Nanobody design against nitrogen regulatory protein P-II

Target, bacterial nitrogen regulatory protein P-II: MKKIEAIVRPEKLEPLKDALLKQQVNGLTINQVLGCGKQYGFTEYVRGNTIIMNTLPKIEIMLVVPDERLEEIIETIISIAQTGKFGDGKIFVTEVTDCIRIRTKERGEKAL

Starting nanobody binder (numbered sequentially, like the target): EVQLVESGGGLVQAGGSLRLSCVASGITLEDHALAWYRQPPGNERDWVATIFKELTNYADSVKGRFTVSRDNAKNTLYLQMNSLEPEDTATYYCWDLRSRIWGQGTLVTVSS

Co-folded model of the target and the binder:
């Protein structure tokens, strides 16, 4: 099993949800986050000091898929989220050794 | 053994139209995310459009003027380019995300 963590632009959340639901993924975890990278941030003045904010709002989408679905889901995310500009985000892929459904104690891909 | 072969480039006047083709072998286009990129003279390759299944996405600079499509029976990707501008002058490449294979490119020149 693979865990996919995608950091994307906030406006891409709804089309990503719609596409992934149509592809019958087993669920999404969605977080609102701040991203910091090579993009320019906003400058703010706070309490007599200049603070440079180099962070922007992003959405994190997390899901776990069977190995055989990994490439399909990556291709879906890129096809929707790409703009070609700095700040498009990243996809992180990690191995998941087990998934356990709390209600039933089911293990592995059946618990997805 | 994956090959992508672009065609349909040429010289066209501003405001004109062209249709580019990318014929694939060694893959089934329907199952892969495919993209069009372009490289203006003396510049880096820029993303233009992506298609995966029914999902399409475009760079802002071409949205409304360019249309990506495919013919699964011919294993062919298309780029319909309308309302061409001199800034669209570039070598156009098709690219398969999964295999990371580029085509040879087809030159488009838009004269004023």

All structures and effects reported here came from computational prediction, and none was measured.

Step 1. Within the binder, the A33Y/F52Y change sharply decreased predicted affinity for the target. In the starting design, which was the first reference, Ala33 in CDR1 lay against the target's helical Glu75 and made a backbone hydrogen bond to it. Phe52 in CDR2 rested on Glu72, Glu75 and Thr76 of the same helix. The variant had no reliable bound pose. Both substitutions added bulk near Glu75, so crowding was a plausible cause, but their effects could not be separated.

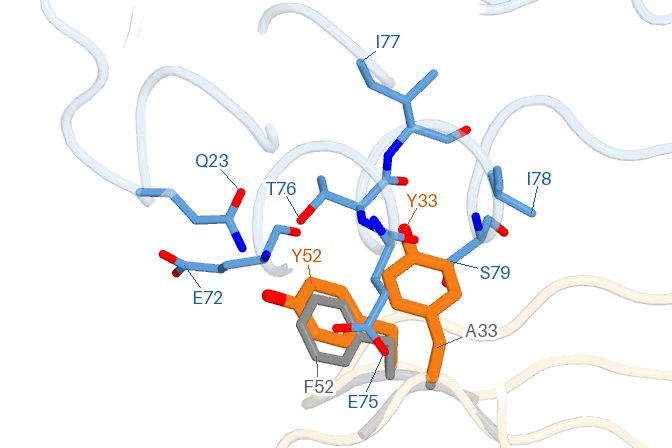
A33Y/F52Y laid onto the reference pose near target Glu72, Glu75 and Thr76, with old side chains in gray, new ones in orange and target residues in blue. Each close-up shows one of several predicted models, with close polar atoms joined by dashes; some don't hold up in repeat predictions, and the text doesn't count them.

Step 2. A33H was flagged for a large predicted loss of affinity. With this change alone, the close fit of the binder's Ala33 against target Glu75 gave way to a complex that could not be modelled with confidence. Histidine can hydrogen-bond to glutamate, but a site where the backbone came this near the target probably had no room for a ring.

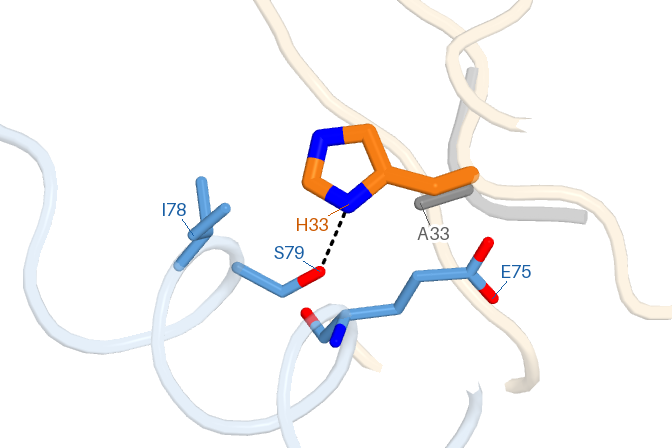
A33H beside target Glu75, Ile78 and Ser79.

Step 3. Against the target, T50A made for a much worse binder in the prediction. Thr50 in CDR2 had sat against the target's Ser79 and hydrogen-bonded to Gln82, in the loop following the helix. The alanine variant found no dependable placement. Alanine lacks both the hydroxyl and the methyl branch of threonine, so the loss may have reflected the hydrogen bond, the packing or both.

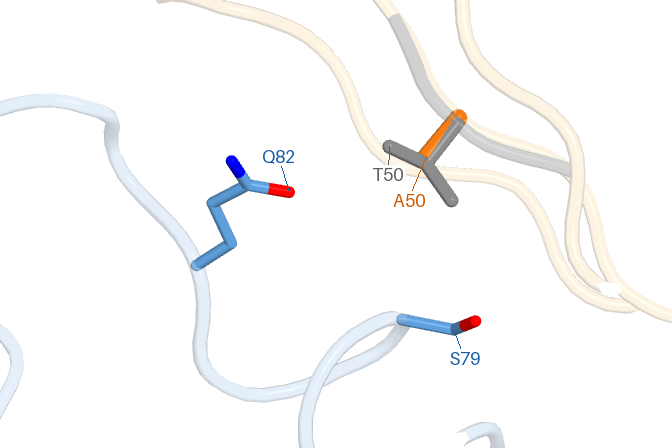
T50A laid onto the reference pose, with target Ser79 and Gln82.

Step 4. With D31T/L97F in place, the binder was predicted to fall far short of the reference. Asp31 in CDR1 had only grazed target Glu75, whereas Leu97 in CDR3 had made a hydrophobic contact with target Ile78. No trustworthy pose emerged for the variant. A rigid phenyl ring might have fitted against Ile78 less well than leucine, although a contribution from Thr31 could not be excluded.

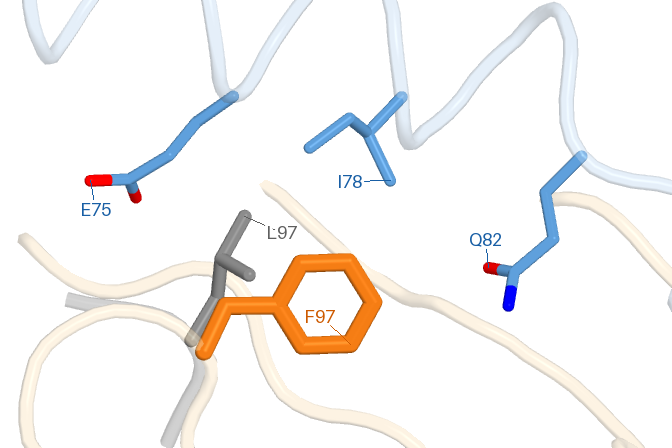
L97F near target Glu75, Ile78 and Gln82.

Step 5. For the L34M/E54D variant, predicted affinity rose relative to the reference. Neither position 34 in CDR1 nor position 54 in CDR2 touched the target consistently, before or after, so direct contacts did not explain the gain. Both substitutions were conservative, one keeping a hydrophobic side chain and the other shortening an acidic one, and either might have adjusted how the binder's loops sat. The pair was carried forward as the new reference.

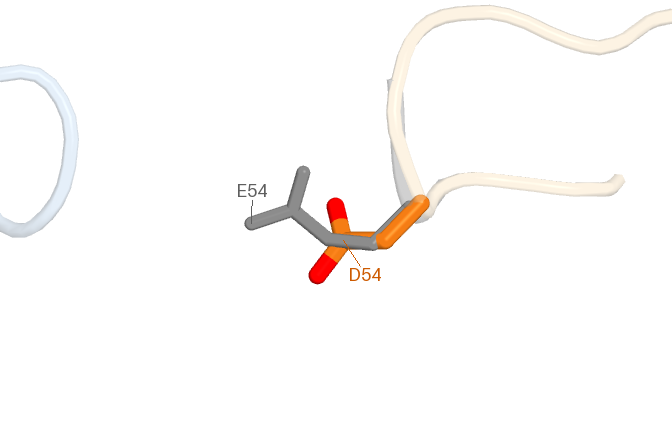
E54D, with no target residue near enough to be drawn.

Step 6. The predicted binding verdict on A33I was a steep decline. The binder's Ala33 still lay against target Glu75 in the reference, and isoleucine left the binding mode uncertain. A branched hydrocarbon had now fared as poorly here as the polar ring of histidine, each as a single change. This suggested that the position was limited mainly by size.

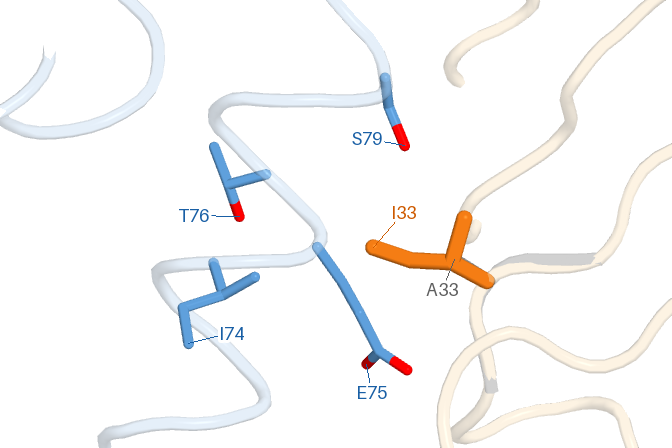
A33I laid onto the reference pose, with target Ile74, Glu75, Thr76 and Ser79.

Step 7. The L55D/R98K change greatly decreased the binder's predicted affinity. Leu55 in CDR2 had covered the target's Ser79 and Ile80, while Arg98 in CDR3 had lain along Glu71 and Glu75 and formed a salt bridge with the latter. The variant could not be placed reliably. Aspartate brought a charge to a partly hydrophobic patch, and lysine kept the positive charge but lacked arginine's broad, flat guanidinium group. Either could have been costly.

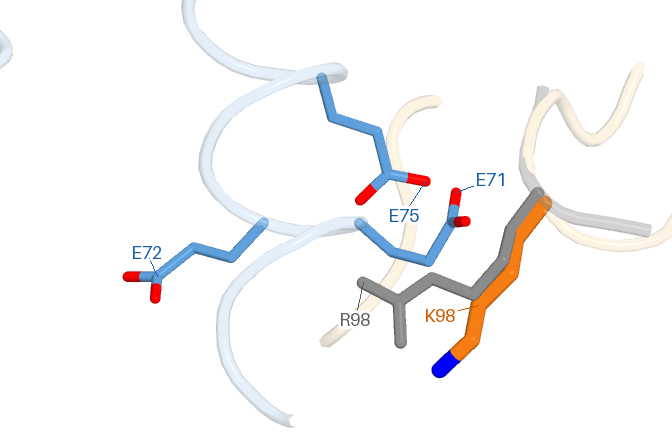
R98K laid onto the reference pose, with target Glu71, Glu72 and Glu75.

Step 8. D31K/F52Y drew a flag for a large drop in predicted affinity. The binder's Asp31 had been at the fringe of target Glu75, where a positive charge might seem attractive, and Phe52 had rested on Glu72, Glu75 and Thr76. No convincing complex was obtained. Tyr52 was shared with step 1, which raised the suspicion that its extra hydroxyl was poorly accommodated, but it was never tested alone.

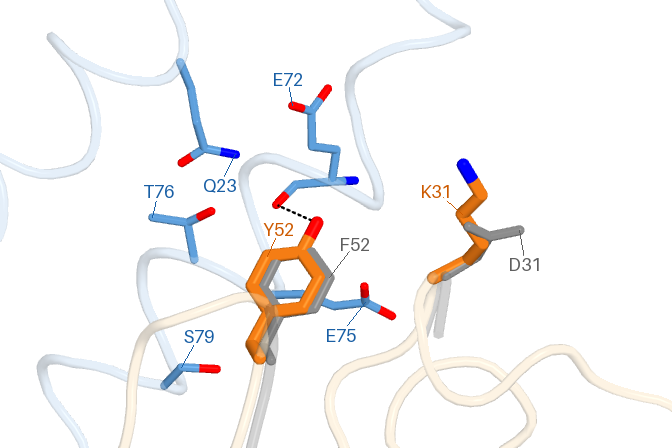
D31K/F52Y near target Glu72, Glu75 and Thr76.

Step 9. F52H/K53R made for a worse predicted binder against the target. In CDR2, His52 kept phenylalanine's packing on target Glu75 and Thr76 and added a hydrogen bond to Thr76, but it no longer lay against Glu72. Arg53 preserved the salt bridge that Lys53 had made with target Glu72 and also reached Gln23 on another helix. The new contacts brought no net benefit. The smaller, more polar ring may have covered the helix less well, though the arginine could also have been responsible.

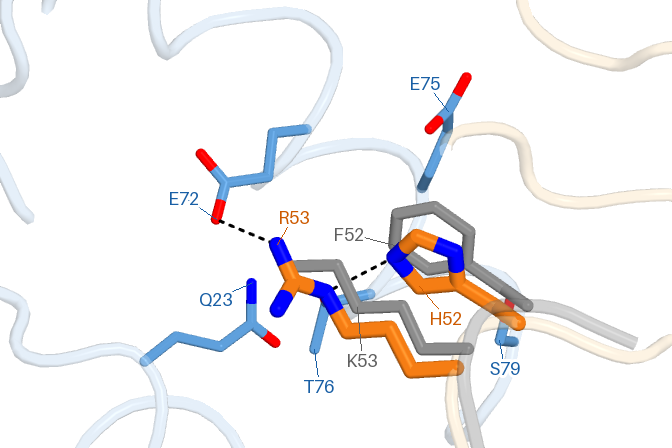
F52H/K53R with target Gln23, Glu72, Glu75 and Thr76.

Step 10. Carrying F52S/N57Q, the binder underperformed the reference by a wide margin in the prediction. Serine removed the ring that had spanned target Glu72, Glu75 and Thr76. Asn57, also in CDR2, had hydrogen-bonded to the target backbone at Ser79 and Gln82, and glutamine extended that amide by one carbon. The variant had no well-defined pose. Lost packing and a misplaced amide were both plausible causes, since backbone partners can do little to adjust to a longer side chain.

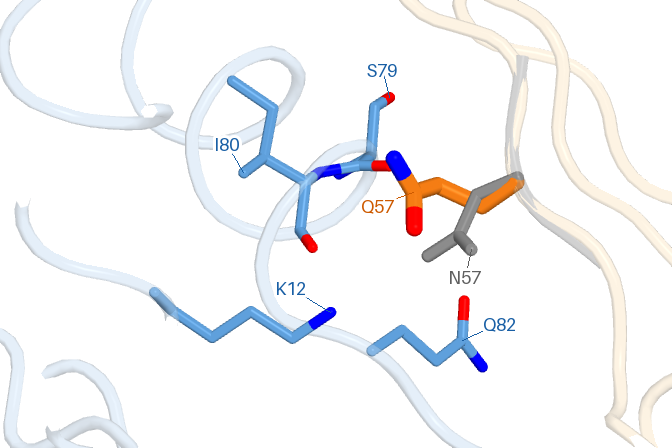
N57Q laid onto the reference pose, with target Ser79, Ile80 and Gln82.

Step 11. For the F52E variant, predicted affinity fell far below that of the reference. The binder's Phe52 had lain across target Glu72, Glu75 and Thr76, and replacing it was enough by itself to leave the pose unresolved. Glutamate gave up the flat packing surface and put a negative charge beside acidic target residues. Both effects probably counted against it.

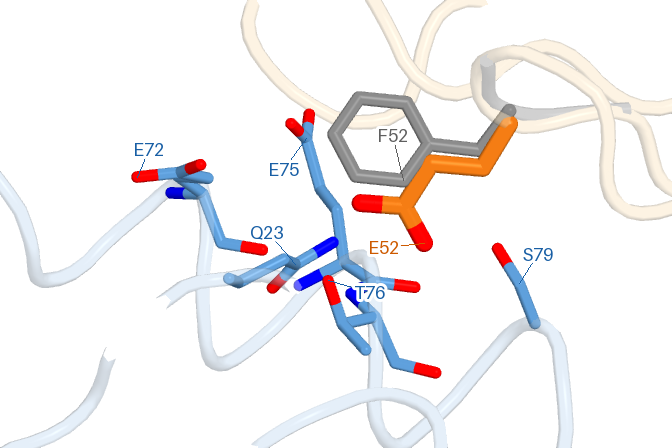
F52E laid onto the reference pose, with target Glu72, Glu75 and Thr76.

Step 12. For T50Y/F52H, the verdict was that predicted binding worsened greatly. The reference had Thr50 tucked against target Ser79 and bonded to Gln82, with Phe52 on the helix nearby, but the variant yielded no credible arrangement. His52 had been compatible with a bound pose in step 9, so suspicion fell on the bulk of Tyr50. That remained an inference, because the accompanying change differed between the two steps.

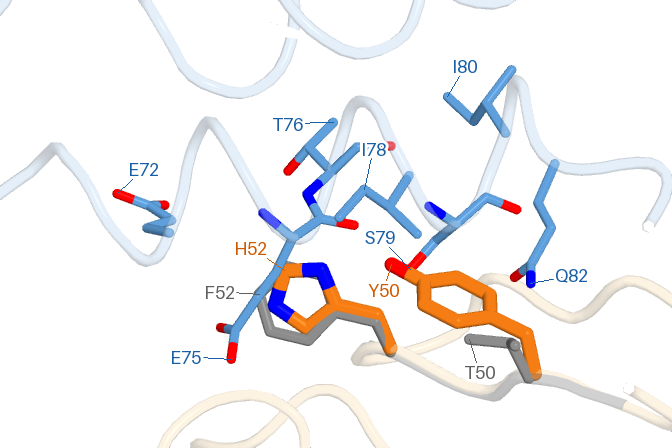
T50Y/F52H laid onto the reference pose, with target Glu75, Thr76, Ser79 and Gln82.

Step 13. Within the binder, F52M/L97D caused a large decrease in predicted affinity. Methionine replaced the ring on target Glu72, Glu75 and Thr76 with a flexible chain, while aspartate replaced the leucine on target Ile78 with a short, charged group. The modelled complex was too uncertain to show new contacts. A carboxylate is a poor partner for isoleucine, and methionine lacks a flat face, but the loss could not be assigned to either.

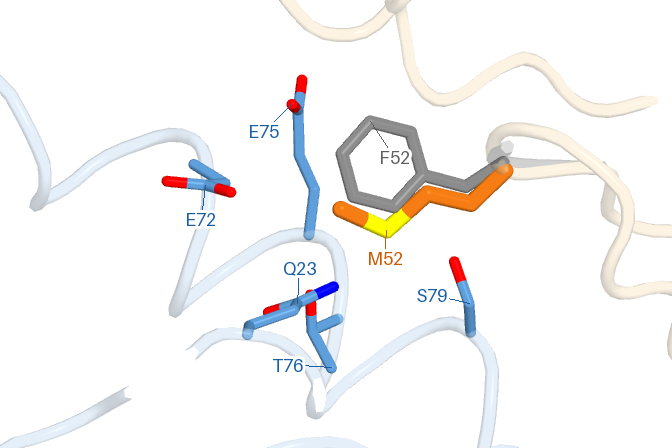
F52M laid onto the reference pose, with target Glu72, Glu75 and Thr76.

Step 14. L55V was flagged for a severe loss of predicted affinity. The binder's Leu55 had packed against target Ser79 and Ile80, and with valine no reliable pose remained. Valine is also hydrophobic but has one carbon fewer, so it may have been too short to fill the space against this end of the helix.

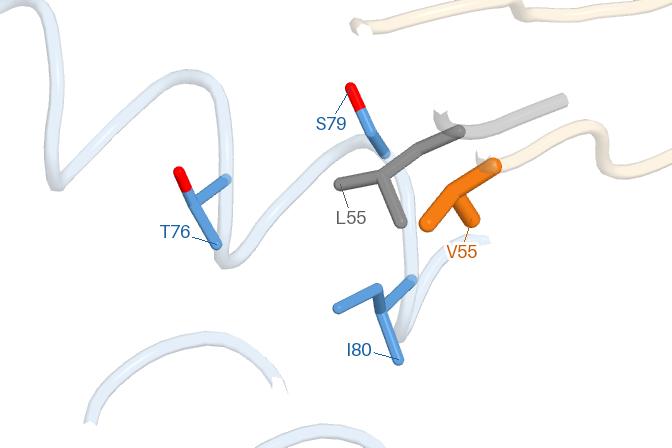
L55V near target Thr76, Ser79 and Ile80.

Step 15. Against the target, H32K/N57D was predicted to make a far poorer binder. His32 in CDR1 had only brushed target Glu75, while Asn57 had bonded to the backbone of Ser79 and Gln82. The variant's position on the target was left in doubt. Aspartate has nearly the shape of asparagine but cannot donate hydrogen bonds to backbone carbonyls, which offered a likely explanation, although Lys32 might have contributed.

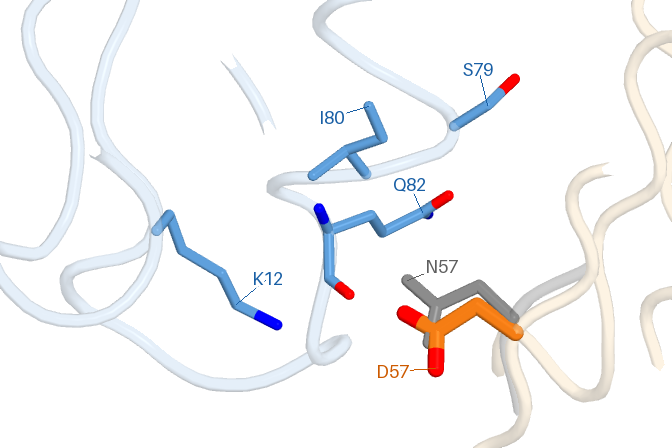
N57D laid onto the reference pose, with target Ser79, Ile80 and Gln82.

Step 16. With L55F in place, the binder underperformed the reference in predicted affinity. Where leucine had touched target Ser79 and Ile80, phenylalanine kept Ile80, lost Ser79 and reached Ala19 on another helix. The site therefore accepted a larger hydrophobic group in the model, but the ring apparently fitted less snugly than leucine.

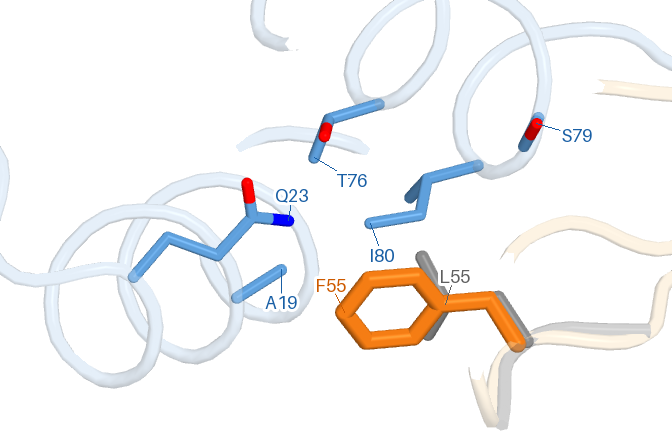
L55F with target Ala19, Ser79 and Ile80.

Step 17. For the L55I variant, predicted affinity for the target rose above that of the reference. Isoleucine met the same target residues as leucine, Ser79 and Ile80, and elsewhere in CDR2 the binder's Lys53 gained packing against target Glu72. Isoleucine has leucine's volume but branches nearer the backbone, which may have settled the loop more favorably. Branching alone was evidently insufficient, since the smaller valine branches at the same place. L55I was kept, and this design became the reference.

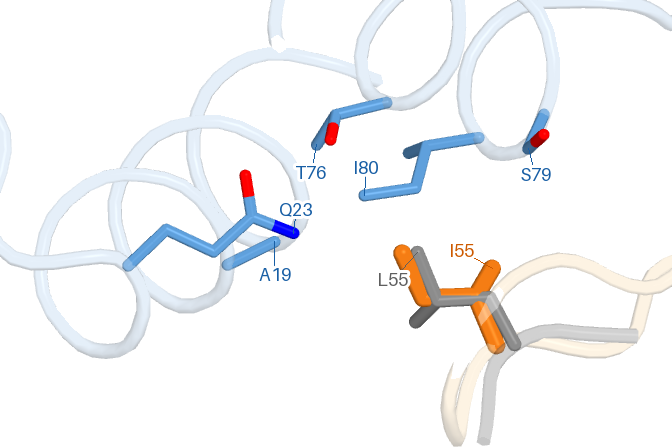
L55I with target Thr76, Ser79 and Ile80.

Step 18. The verdict on T28D/I55L was that predicted binding worsened. Position 28 in CDR1 had no lasting contact with the target as either threonine or aspartate. The restored Leu55 touched target Thr76 as well as Ser79 and Ile80, yet the broader contact brought no net gain. The result agreed with the preference for isoleucine in step 17, although the added negative charge could also have played a part.

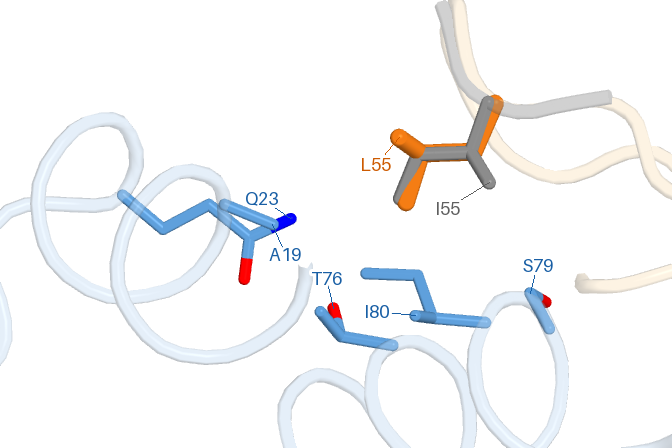
I55L with target Thr76, Ser79 and Ile80.

Step 19. Within the binder, the T28K/S99K change increased predicted affinity for the target. Neither position 28 in CDR1 nor position 99 in CDR3 made a persistent target contact before or after, so the contacts offered no explanation. Added positive charge might have complemented the target's acidic Glu71, Glu72 and Glu75 from a distance, but neither lysine was tested alone. Both were retained in the new reference.

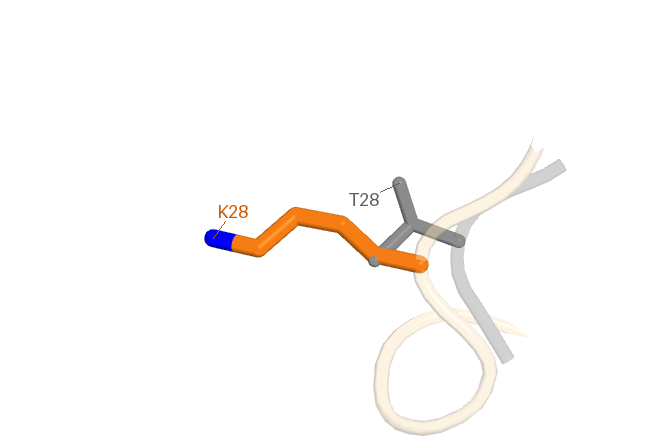
T28K, with no target residue lying close enough to be shown.

The best design overall came from step 19. It carried T28K/L34M/E54D/L55I/S99K and was predicted, with a confidently modelled interface, to bind far better than the starting nanobody. In this model the binder's Asp54 formed a salt bridge with target Lys22, a contact not seen when E54D was introduced.

Final binder sequence: EVQLVESGGGLVQAGGSLRLSCVASGIKLEDHAMAWYRQPPGNERDWVATIFKDITNYADSVKGRFTVSRDNAKNTLYLQMNSLEPEDTATYYCWDLRKRIWGQGTLVTVSS

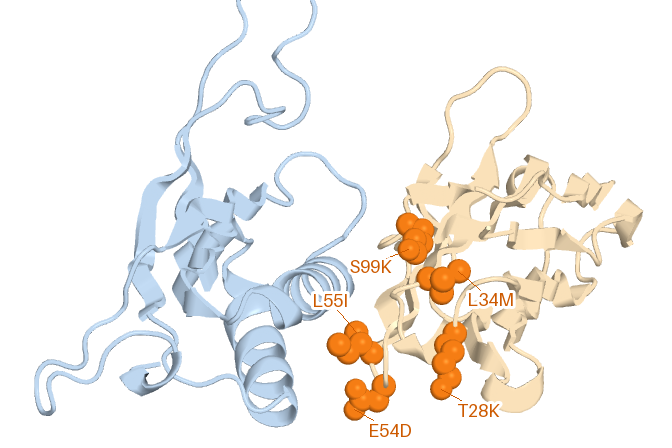
The whole final complex, with the target in pale blue, the binder in pale orange and side chains that differ from the start as orange spheres.

Taken together, the predictions favored a binder that fitted closely along the target's helix from Glu71 to Ile80 and onto the following loop. At the acidic end, they favored a small Ala33 against Glu75, the plain aromatic ring of Phe52 over Glu72, Glu75 and Thr76, and positive partners in Lys53 for Glu72 and Arg98 for Glu75. Farther along, the binder's Leu97 covered Ile78, while a medium-sized aliphatic residue at 55, preferably isoleucine, covered Ser79 and Ile80. The compact hydroxyl side chain of Thr50 bonded to target Gln82, and the amide of Asn57 to the backbone of Ser79, Ile80 and Gln82. The support for Lys53, Asn57, Leu97 and Arg98 came only from their contacts and from paired changes. In the framework, Trp47 met target Gln82 and Thr83 and Asp60 paired with Lys85, though neither was varied.

Single changes in the predictions argued against extra bulk at binder position 33, trimming Thr50 to alanine, an acid at 52, and either valine or phenylalanine at 55. Paired changes also cautioned against altering the length or charge of Asn57 and against an acid facing the target's Ile78 or Ile80. What the predictions favored was preserving the central contacts, refining shape at position 55, and making conservative or positively charged substitutions around the periphery.